Scientist: How can a small helical binder grip a surface where lysines and arginines lie among nonpolar side chains? Burying a charge without a partner is costly. The target is a DUF3793 family protein from Clostridia, or possibly one domain of it.

Target sequence: MLEKTLVEHGSPTLARLKLGSLMNVFHKGSDALKEEVRRLNRMLAPKGLVLTVLRMDGRRALLYLFRCAHLRQKLRCPLVQGFLREYGYEGFSVASALKTLRSRVELGGEFPHEIGVFLDYPLSDIQDFIRHGGRNCRMCGVWKVYSNEADAARTFSRYKKCKDVYTRLYREGCPLAKLTVATGAA

Starting binder: MDIEEILKELAKTGDEGDFDAILLKFALAAAKKAKTKKELEEVLEQYLEVFIVNHLAFGSKDYKKAKKLFIKGLKEIEKDWDKKKKDD

Computed backbone of the complex, before any changes:
């Protein structure tokens, strides 16, 4: 059930703590998955979130849950744009960037490490991860940390607490809509 | 074409038509809550982005027709909002 997956793996994005979350799921067929994504987007879209499919094969799908306004703001940053151009990104509207990311994910080979931008990872840690080939990180959690370990530890703790609380509330019957913070909420 | 006609035509545009119509209805409801032109423009941009991203994921054959109608719908929402602000 996709709702449970969103709560367990997307709760920081549902709680407005991060701009996007990535989820790998099993599915029972392309049509069933598409209908479930459409159903969830009826609830998500008015709150400024979108669930989209980055890759799908006969058994698994890679889903991306994100906040449109926050991703748009991230993609307007010149440092982010310069970094993404190194990987073939040419347009920086939300739609253009996601089209390129989809292509990067679907074409096999090495997984696109620049995806960390879409997951709200610090740009410097993404760049350091790539430079070091994923080795010699100073801390490992939601992402591999190369600097500012105290800040990263606080973020990992916030995400873990959020996941634990959201999972418990959902299990106790709290509807997903109540767990999903609207982008314009104070 | 008024917003009701656009919604009906949009719903007919293929596999994504019902969802696209629902998105436009959400945009209309959110636009009614917008207090400034800037807030309205942000609402309209948000729903256009959702429309485009959804069609990227599902590869609709009728994407161009649906996009034309959806944009026309957003423009009608803006027109109605402008008219109400002028009449206030």
């Amino acid at each position: 059930m996709l709702e449970k997956t969103l709560v367990e793996h997307g709760s920081p994005t549902l709680a407005r703590l991060k701009l996007g979350s990535l989820m790998n799921v099993f599915h029972k067929g392309s049509d069933a998955l598409k209908e479930e994504v459409r159903r969830l987007n009826r609830m998500l879209a008015p709150k400024g979130l979108v669930l989209t499919v980055l890759r799908m094969d006969g058994r698994r799908a890679l889903l991306y849950l994100f906040r449109c306004a926050h991703l748009r703001q991230k993609l307007r940053c010149p440092l982010v744009q310069g970094f993404l151009r190194e990987y073939g990104y040419e347009g920086f509207s939300v739609a253009s960037a996601l089209k390129t990311l989809r292509s990067r994910v679907e074409l096999g080979g090495e997984f696109p490490h620049e995806i960390g931008v879409f997951l709200d990872y610090p740009l410097s840690d993404i760049q350091d991860f790539i430079r070091h080939g994923g080795r010699n990180c100073r801390m490992c959690g939601v992402w591999k940390v190369y600097s500012n370990e105290a800040d990263a530890a606080r973020t990992f703790s916030r995400y873990k607490k959020c996941k634990d609380v959201y999972t418990r509330l959902y299990r106790e019957g709290c509807p997903l809509a109540k767990l999903t913070v609207a982008t314009g909420a104070a | 074409m008024d917003i009701e006609e656009i919604l009906k035509e949009l719903a007919k545009t293929g596999d994504e038509g019902d969802f696209d119509a629902i998105l436009l209805k959400f945009a209309l409801a959110a636009a009614k809550k917008a207090k400034t032109k800037k807030e309205l423009e942000e609402v309209l941009e948000q729903y256009l982005e959702v429309f485009i991203v959804n069609h990227l994921a599902f590869g609709s054959k009728d994407y161009k027709k649906a996009k034309k109608l959806f944009i026309k719908g957003l423009k009608e929402i803006e027109k109605d909002w402008d008219k109400k602000k002028k009449d206030d």

Colleague: Every structure and binding effect here is a computational prediction, with no laboratory measurement behind it. We compare each mutant with the template, the best design so far.

Scientist: The starting binder has no reliable placement, so its contacts are unknown. What about Asp15→Leu/Ala57→Val, in a loop and helix 3?

Colleague: Predicted binding is weaker. The mutant finds no settled position either, so contacts can't explain why.

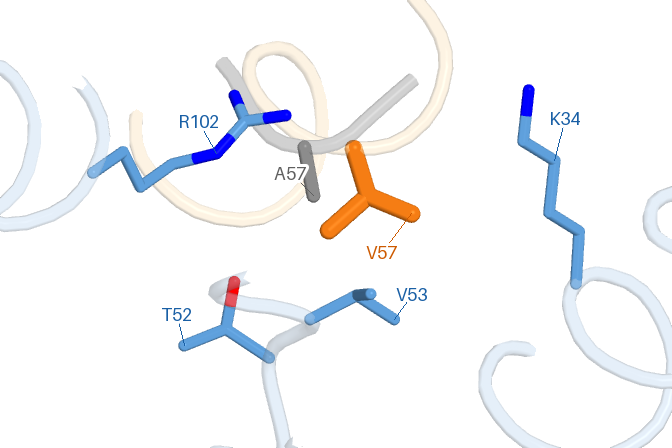
Ala57→Val near target Lys34, Thr52 and Val53, with the old side chain gray, the new orange and the target blue. Here and below, any dashes link polar atoms that lie close in one sampled model; only those that persist from model to model count as bonds in the text.

Scientist: And Glu49→Asp, in helix 3?

Colleague: That is predicted to boost binding greatly, and becomes the template. Asp49 forms a salt bridge with target Arg72 and rests against target Cys68 and Val94. The shorter acid may help this sequence settle into the site.

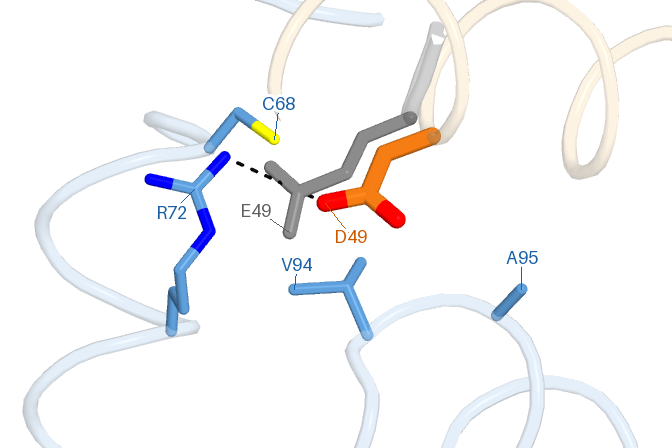
Ile-free view aside, Glu49→Asp is shown with target Cys68, Arg72 and Val94.

Scientist: In the same helix, Ile52 contacts target Ala95, while Ala57 grazes target Thr52, Val53 and Arg102. What does Ile52→Val/Ala57→Ile do?

Colleague: Predicted affinity decreases. Val52 keeps its contact and Ile57 meets target Lys34 and Thr52, but binder Glu16 loses its salt bridge to target Lys34, and binder Phe58 leaves target Val53. Bulk at 57 may displace its neighbors.

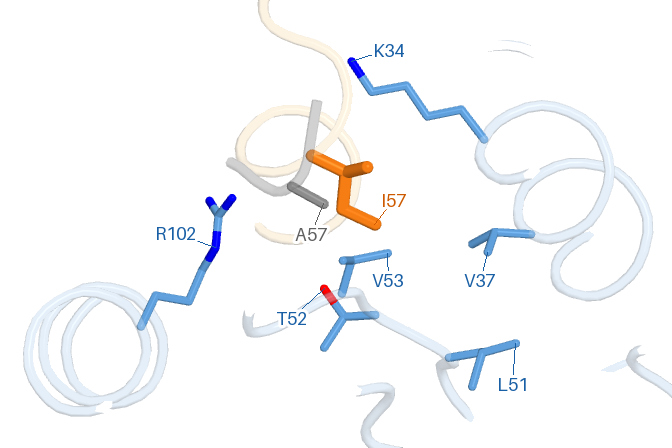
Ala57→Ile with target Lys34 and Thr52.

Scientist: Glu45, also in helix 3, pairs with target Arg72 and Arg76. What about Glu45→Asp?

Colleague: It is predicted to impair binding. Asp45 only brushes target Arg72, and both salt bridges disappear. The charge is unchanged, so the likely problem is reach.

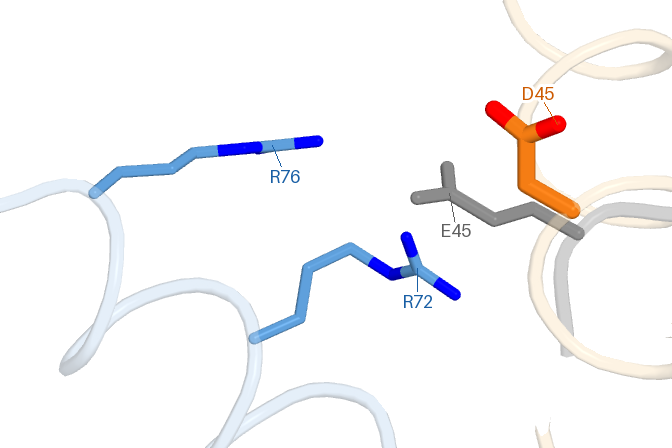
Glu45→Asp with target Arg72 and Arg76.

Scientist: Consider Glu16→Asp/Leu56→Ile. Loop residue Glu16 bridges to target Lys34 and Arg38. Leu56, in helix 3, touches target Lys99 and makes a backbone hydrogen bond with target Arg102.

Colleague: The pair is predicted to be neutral, so the template stays. Asp16 preserves the salt bridges and Ile56 still meets target Lys99, while binder Ala57 takes over the hydrogen bond.

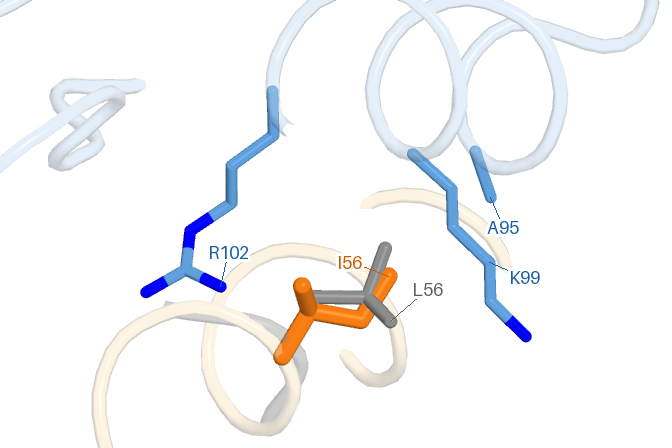
Leu56→Ile with target Lys99 and Arg102.

Scientist: Phe58, in helix 3, lies against target Lys34, Val37 and Val53. And Phe58→Gln?

Colleague: Predicted binding is far weaker, and the binder loses its defined placement. A polar amide probably can't replace the ring on that nonpolar patch.

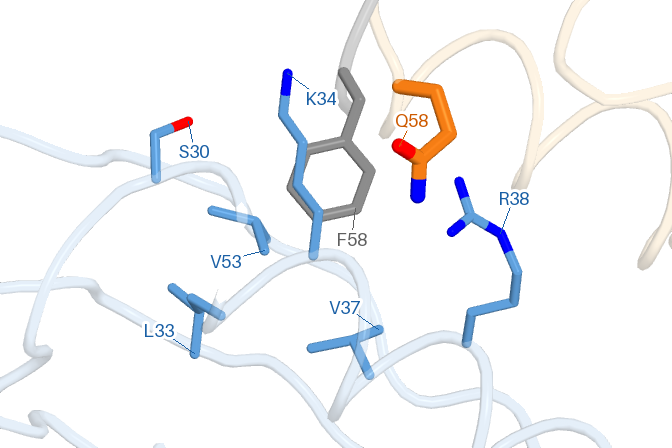
Phe58→Gln with target Lys34, Val37 and Val53.

Scientist: What about Glu16→Asp/Gln46→His? Glu16 has those salt bridges, and Gln46, in helix 3, touches target Cys68 and hydrogen-bonds to the backbone of target Ala45.

Colleague: Predicted affinity increases sharply, and both swaps enter the template. Asp16 retains the bridges. His46 keeps the hydrogen bond and sits against target Gly48 and Ala186, while binder Val50 gains target Ala45. A ring offering both packing and hydrogen bonding plausibly helps, though His46 never appears as a lone swap.

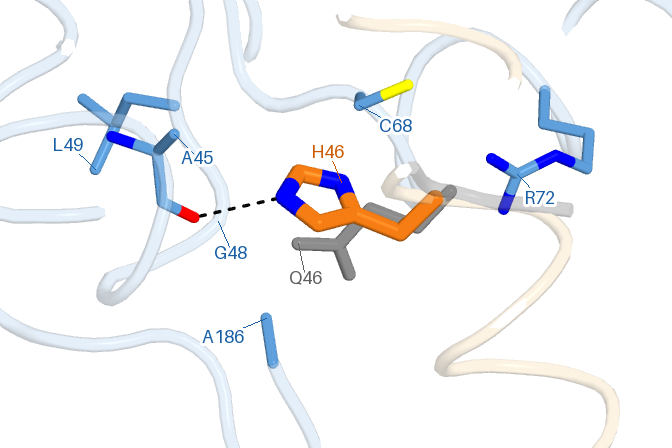
Gln46→His with target Ala45, Gly48 and Ala186.

Scientist: Along helix 3, Asn54 skims target Arg38, and Leu56 leans on target Lys99 and Arg102. How does Asn54→His/Leu56→Ile fare?

Colleague: It is predicted to diminish binding. His54 rests on target Arg38, but Ile56 loses target Arg102 and binder Phe58 loses target Leu33. Since Ile56 is tolerated in an earlier mutant, the histidine is the likelier cause.

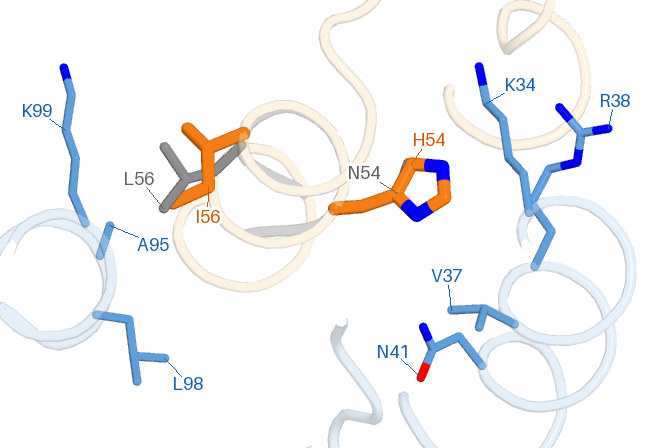
Asn54→His/Leu56→Ile with target Arg38 and Lys99.

Scientist: Asp49 touches target Cys68, Arg72 and Val94. Suppose we reverse it, Asp49→Glu?

Colleague: Predicted binding is about the same, and we keep Asp49. Glutamate retains target Arg72 and Val94. The earlier advantage of aspartate seems to depend on context, perhaps fading once Asp16 and His46 are present.

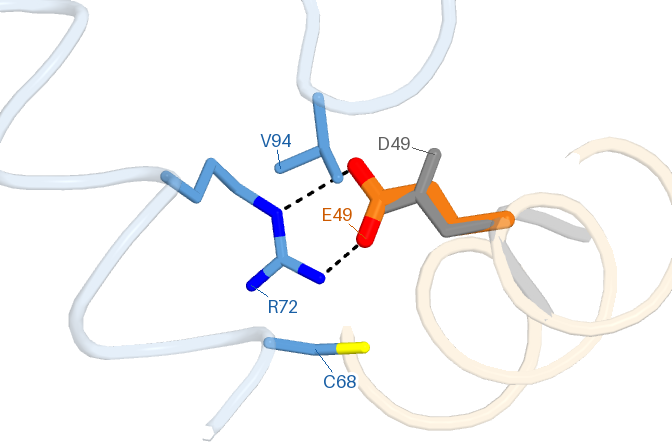
Asp49→Glu with target Cys68, Arg72 and Val94.

Scientist: Neither Thr13, in a loop, nor Asp20, in helix 2, consistently touches the target. What about Thr13→Val/Asp20→Phe?

Colleague: That is predicted to be strongly deleterious. Neither replacement makes a lasting contact, so the interface offers no explanation. Losing these polar groups might disturb the binder's own structure.

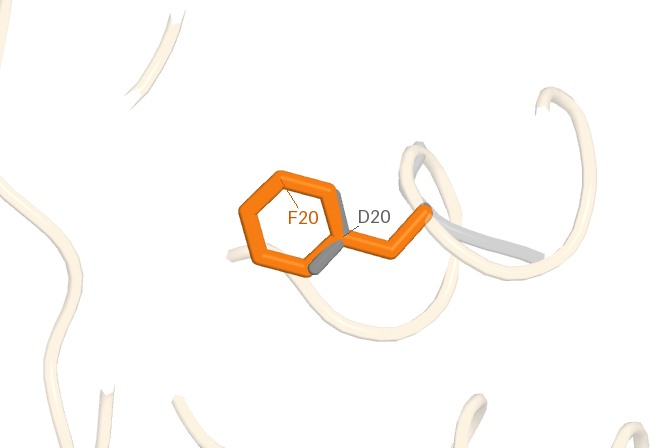
Asp20→Phe, with no target residue near enough to draw.

Scientist: In helix 2, Phe26 covers target Arg42 and Pro46, and Ala30 grazes target Ala186. And Phe26→Tyr/Ala30→Asp?

Colleague: Predicted affinity falls. Tyr26 keeps the packing and adds a hydrogen bond to the backbone of target Arg42, but binder His46 loses target Ala186. Asp30 just brushes target Pro46, and its unpaired charge may be unwelcome there, though either swap could be responsible.

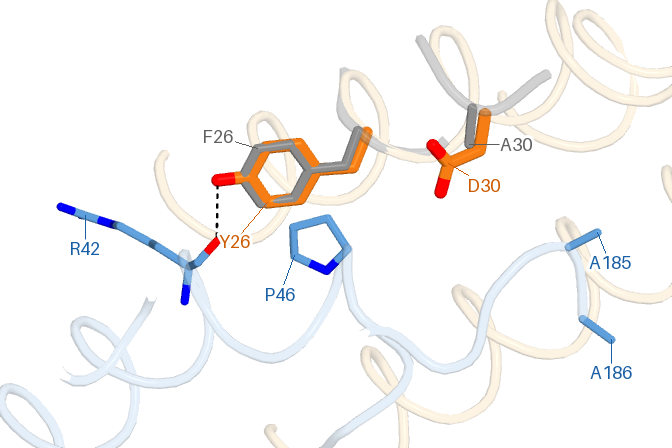
Phe26→Tyr/Ala30→Asp with target Arg42, Pro46 and Ala186.

Scientist: Take Val43→Phe/Glu45→Asp, in helix 3. Val43 lightly touches target Ala185, and Glu45 pairs with target Arg72 and Arg76.

Colleague: Together they are predicted to impair binding. Phe43 reaches target Ala185 and Ala186, but Asp45 again gives up the salt bridges. That loss may suffice to explain the result.

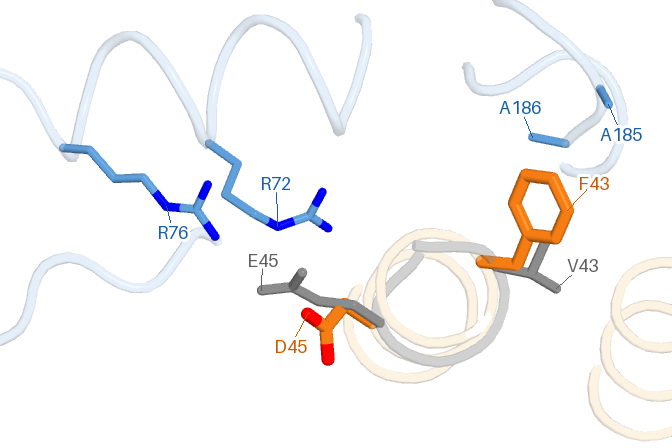
Val43→Phe/Glu45→Asp with target Arg72, Arg76, Ala185 and Ala186.

Scientist: What about Ala29→Glu/Leu56→Ile? Ala29, in helix 2, has no regular target partner, while Leu56 contacts target Lys99 and Arg102.

Colleague: Predicted binding is essentially unchanged, as is the template. Glu29 stays clear of the target, and Ile56 keeps both contacts, adding a backbone hydrogen bond with target Arg102. Both positions seem to have some latitude.

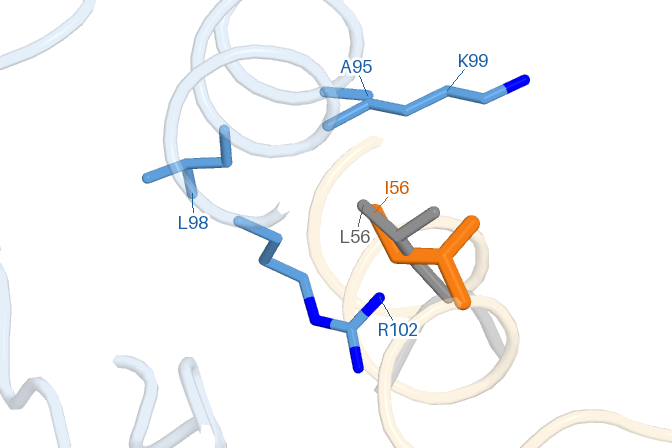
Leu56→Ile with target Lys99 and Arg102.

Scientist: With Ile52 against target Ala95 and Leu56 as before, what does Ile52→Leu/Leu56→Phe do?

Colleague: It is predicted to diminish binding severely, leaving no dependable placement. A rigid ring at 56 or altered branching at 52 may fit poorly against the target helix, but this mutant can't separate them.

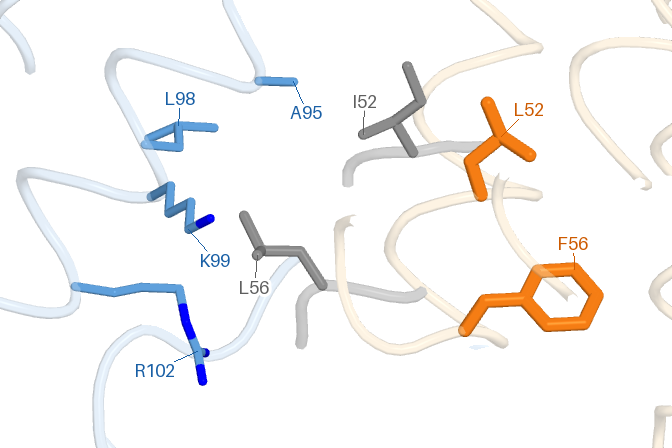
Ile52→Leu/Leu56→Phe, overlaid on the template's pose, with target Ala95, Lys99 and Arg102.

Scientist: And Leu56→Met alone, at that contact with target Lys99 and Arg102?

Colleague: It is predicted to be neutral, so Leu56 stays. Methionine keeps those partners and extends to target Ala95 and Leu98. Its flexible chain apparently fits, but extra contact brings no predicted gain.

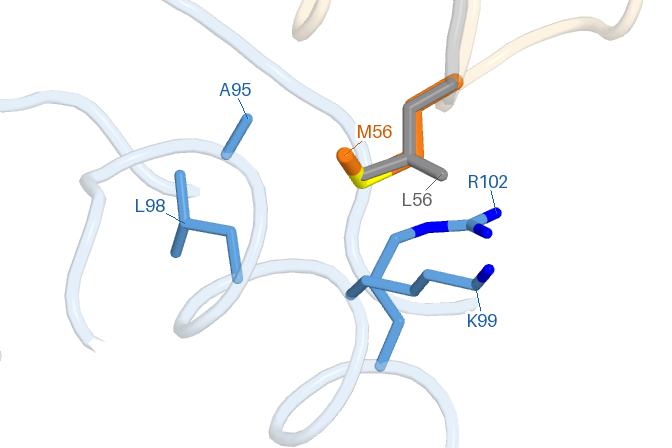
Leu56→Met with target Ala95, Leu98, Lys99 and Arg102.

Scientist: Phe19, in helix 2, lies on target Arg38, Asn41 and Arg42, and Asp49 pairs with target Arg72. What about Phe19→Arg/Asp49→Leu?

Colleague: Predicted affinity drops steeply, and the binder's position becomes uncertain. Arg19 would bring positive charge among target arginines, and Leu49 cannot form a salt bridge. Either could account for it.

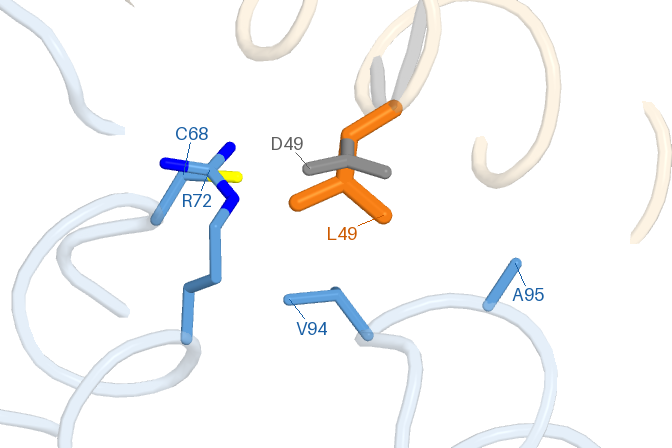
Asp49→Leu, overlaid on the template's pose, with target Cys68, Arg72 and Val94.

Scientist: Which design comes out best overall?

Colleague: The one carrying Glu16→Asp/Gln46→His/Glu49→Asp. Its predicted binding is far stronger than the starting binder's, with a confidently modelled interface.

Final binder: MDIEEILKELAKTGDDGDFDAILLKFALAAAKKAKTKKELEEVLEHYLDVFIVNHLAFGSKDYKKAKKLFIKGLKEIEKDWDKKKKDD

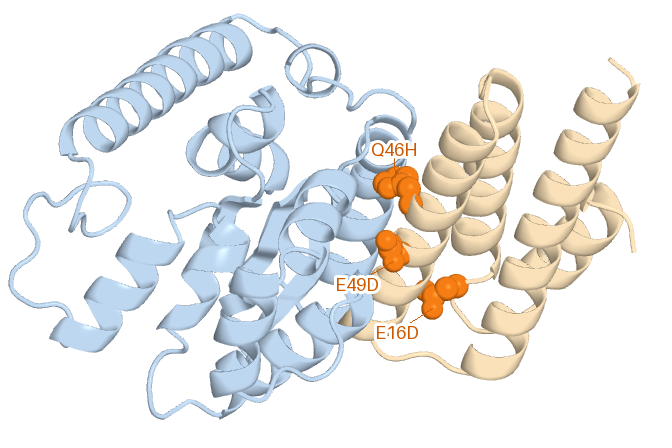
The final complex, with the target pale blue, the binder pale orange and side chains that differ from the start as orange spheres.

Scientist: So what does this target want from a binder?

Colleague: The predictions favor acids facing its basic residues: binder Asp16 and Asp18 at the target's Lys34 and Arg38 patch, and binder Glu45 and Asp49 at its Arg72 and Arg76 patch. Position 45 needs glutamate's length, whereas 16 and 49 can take either acid in a suitable background. Histidine at 46 supplies a backbone hydrogen bond and close packing.

They also favor nonpolar cover. Binder Phe58 occupies the patch around target Val37 and Val53, while binder Phe19, Ile22 and Phe26 lie along target Arg42 and its neighbors. Binder Tyr47, Val50, Ile52 and Val53 extend the packing, and 56 accepts leucine, isoleucine or methionine.

Avoid shortening Glu45 or putting a polar group like glutamine at 58. On the less certain evidence of paired swaps, be wary of bulk at 54 and 57, an aromatic ring at 56, positive charge at 19, removing the acid at 49, and nonpolar replacements at 13 and 20.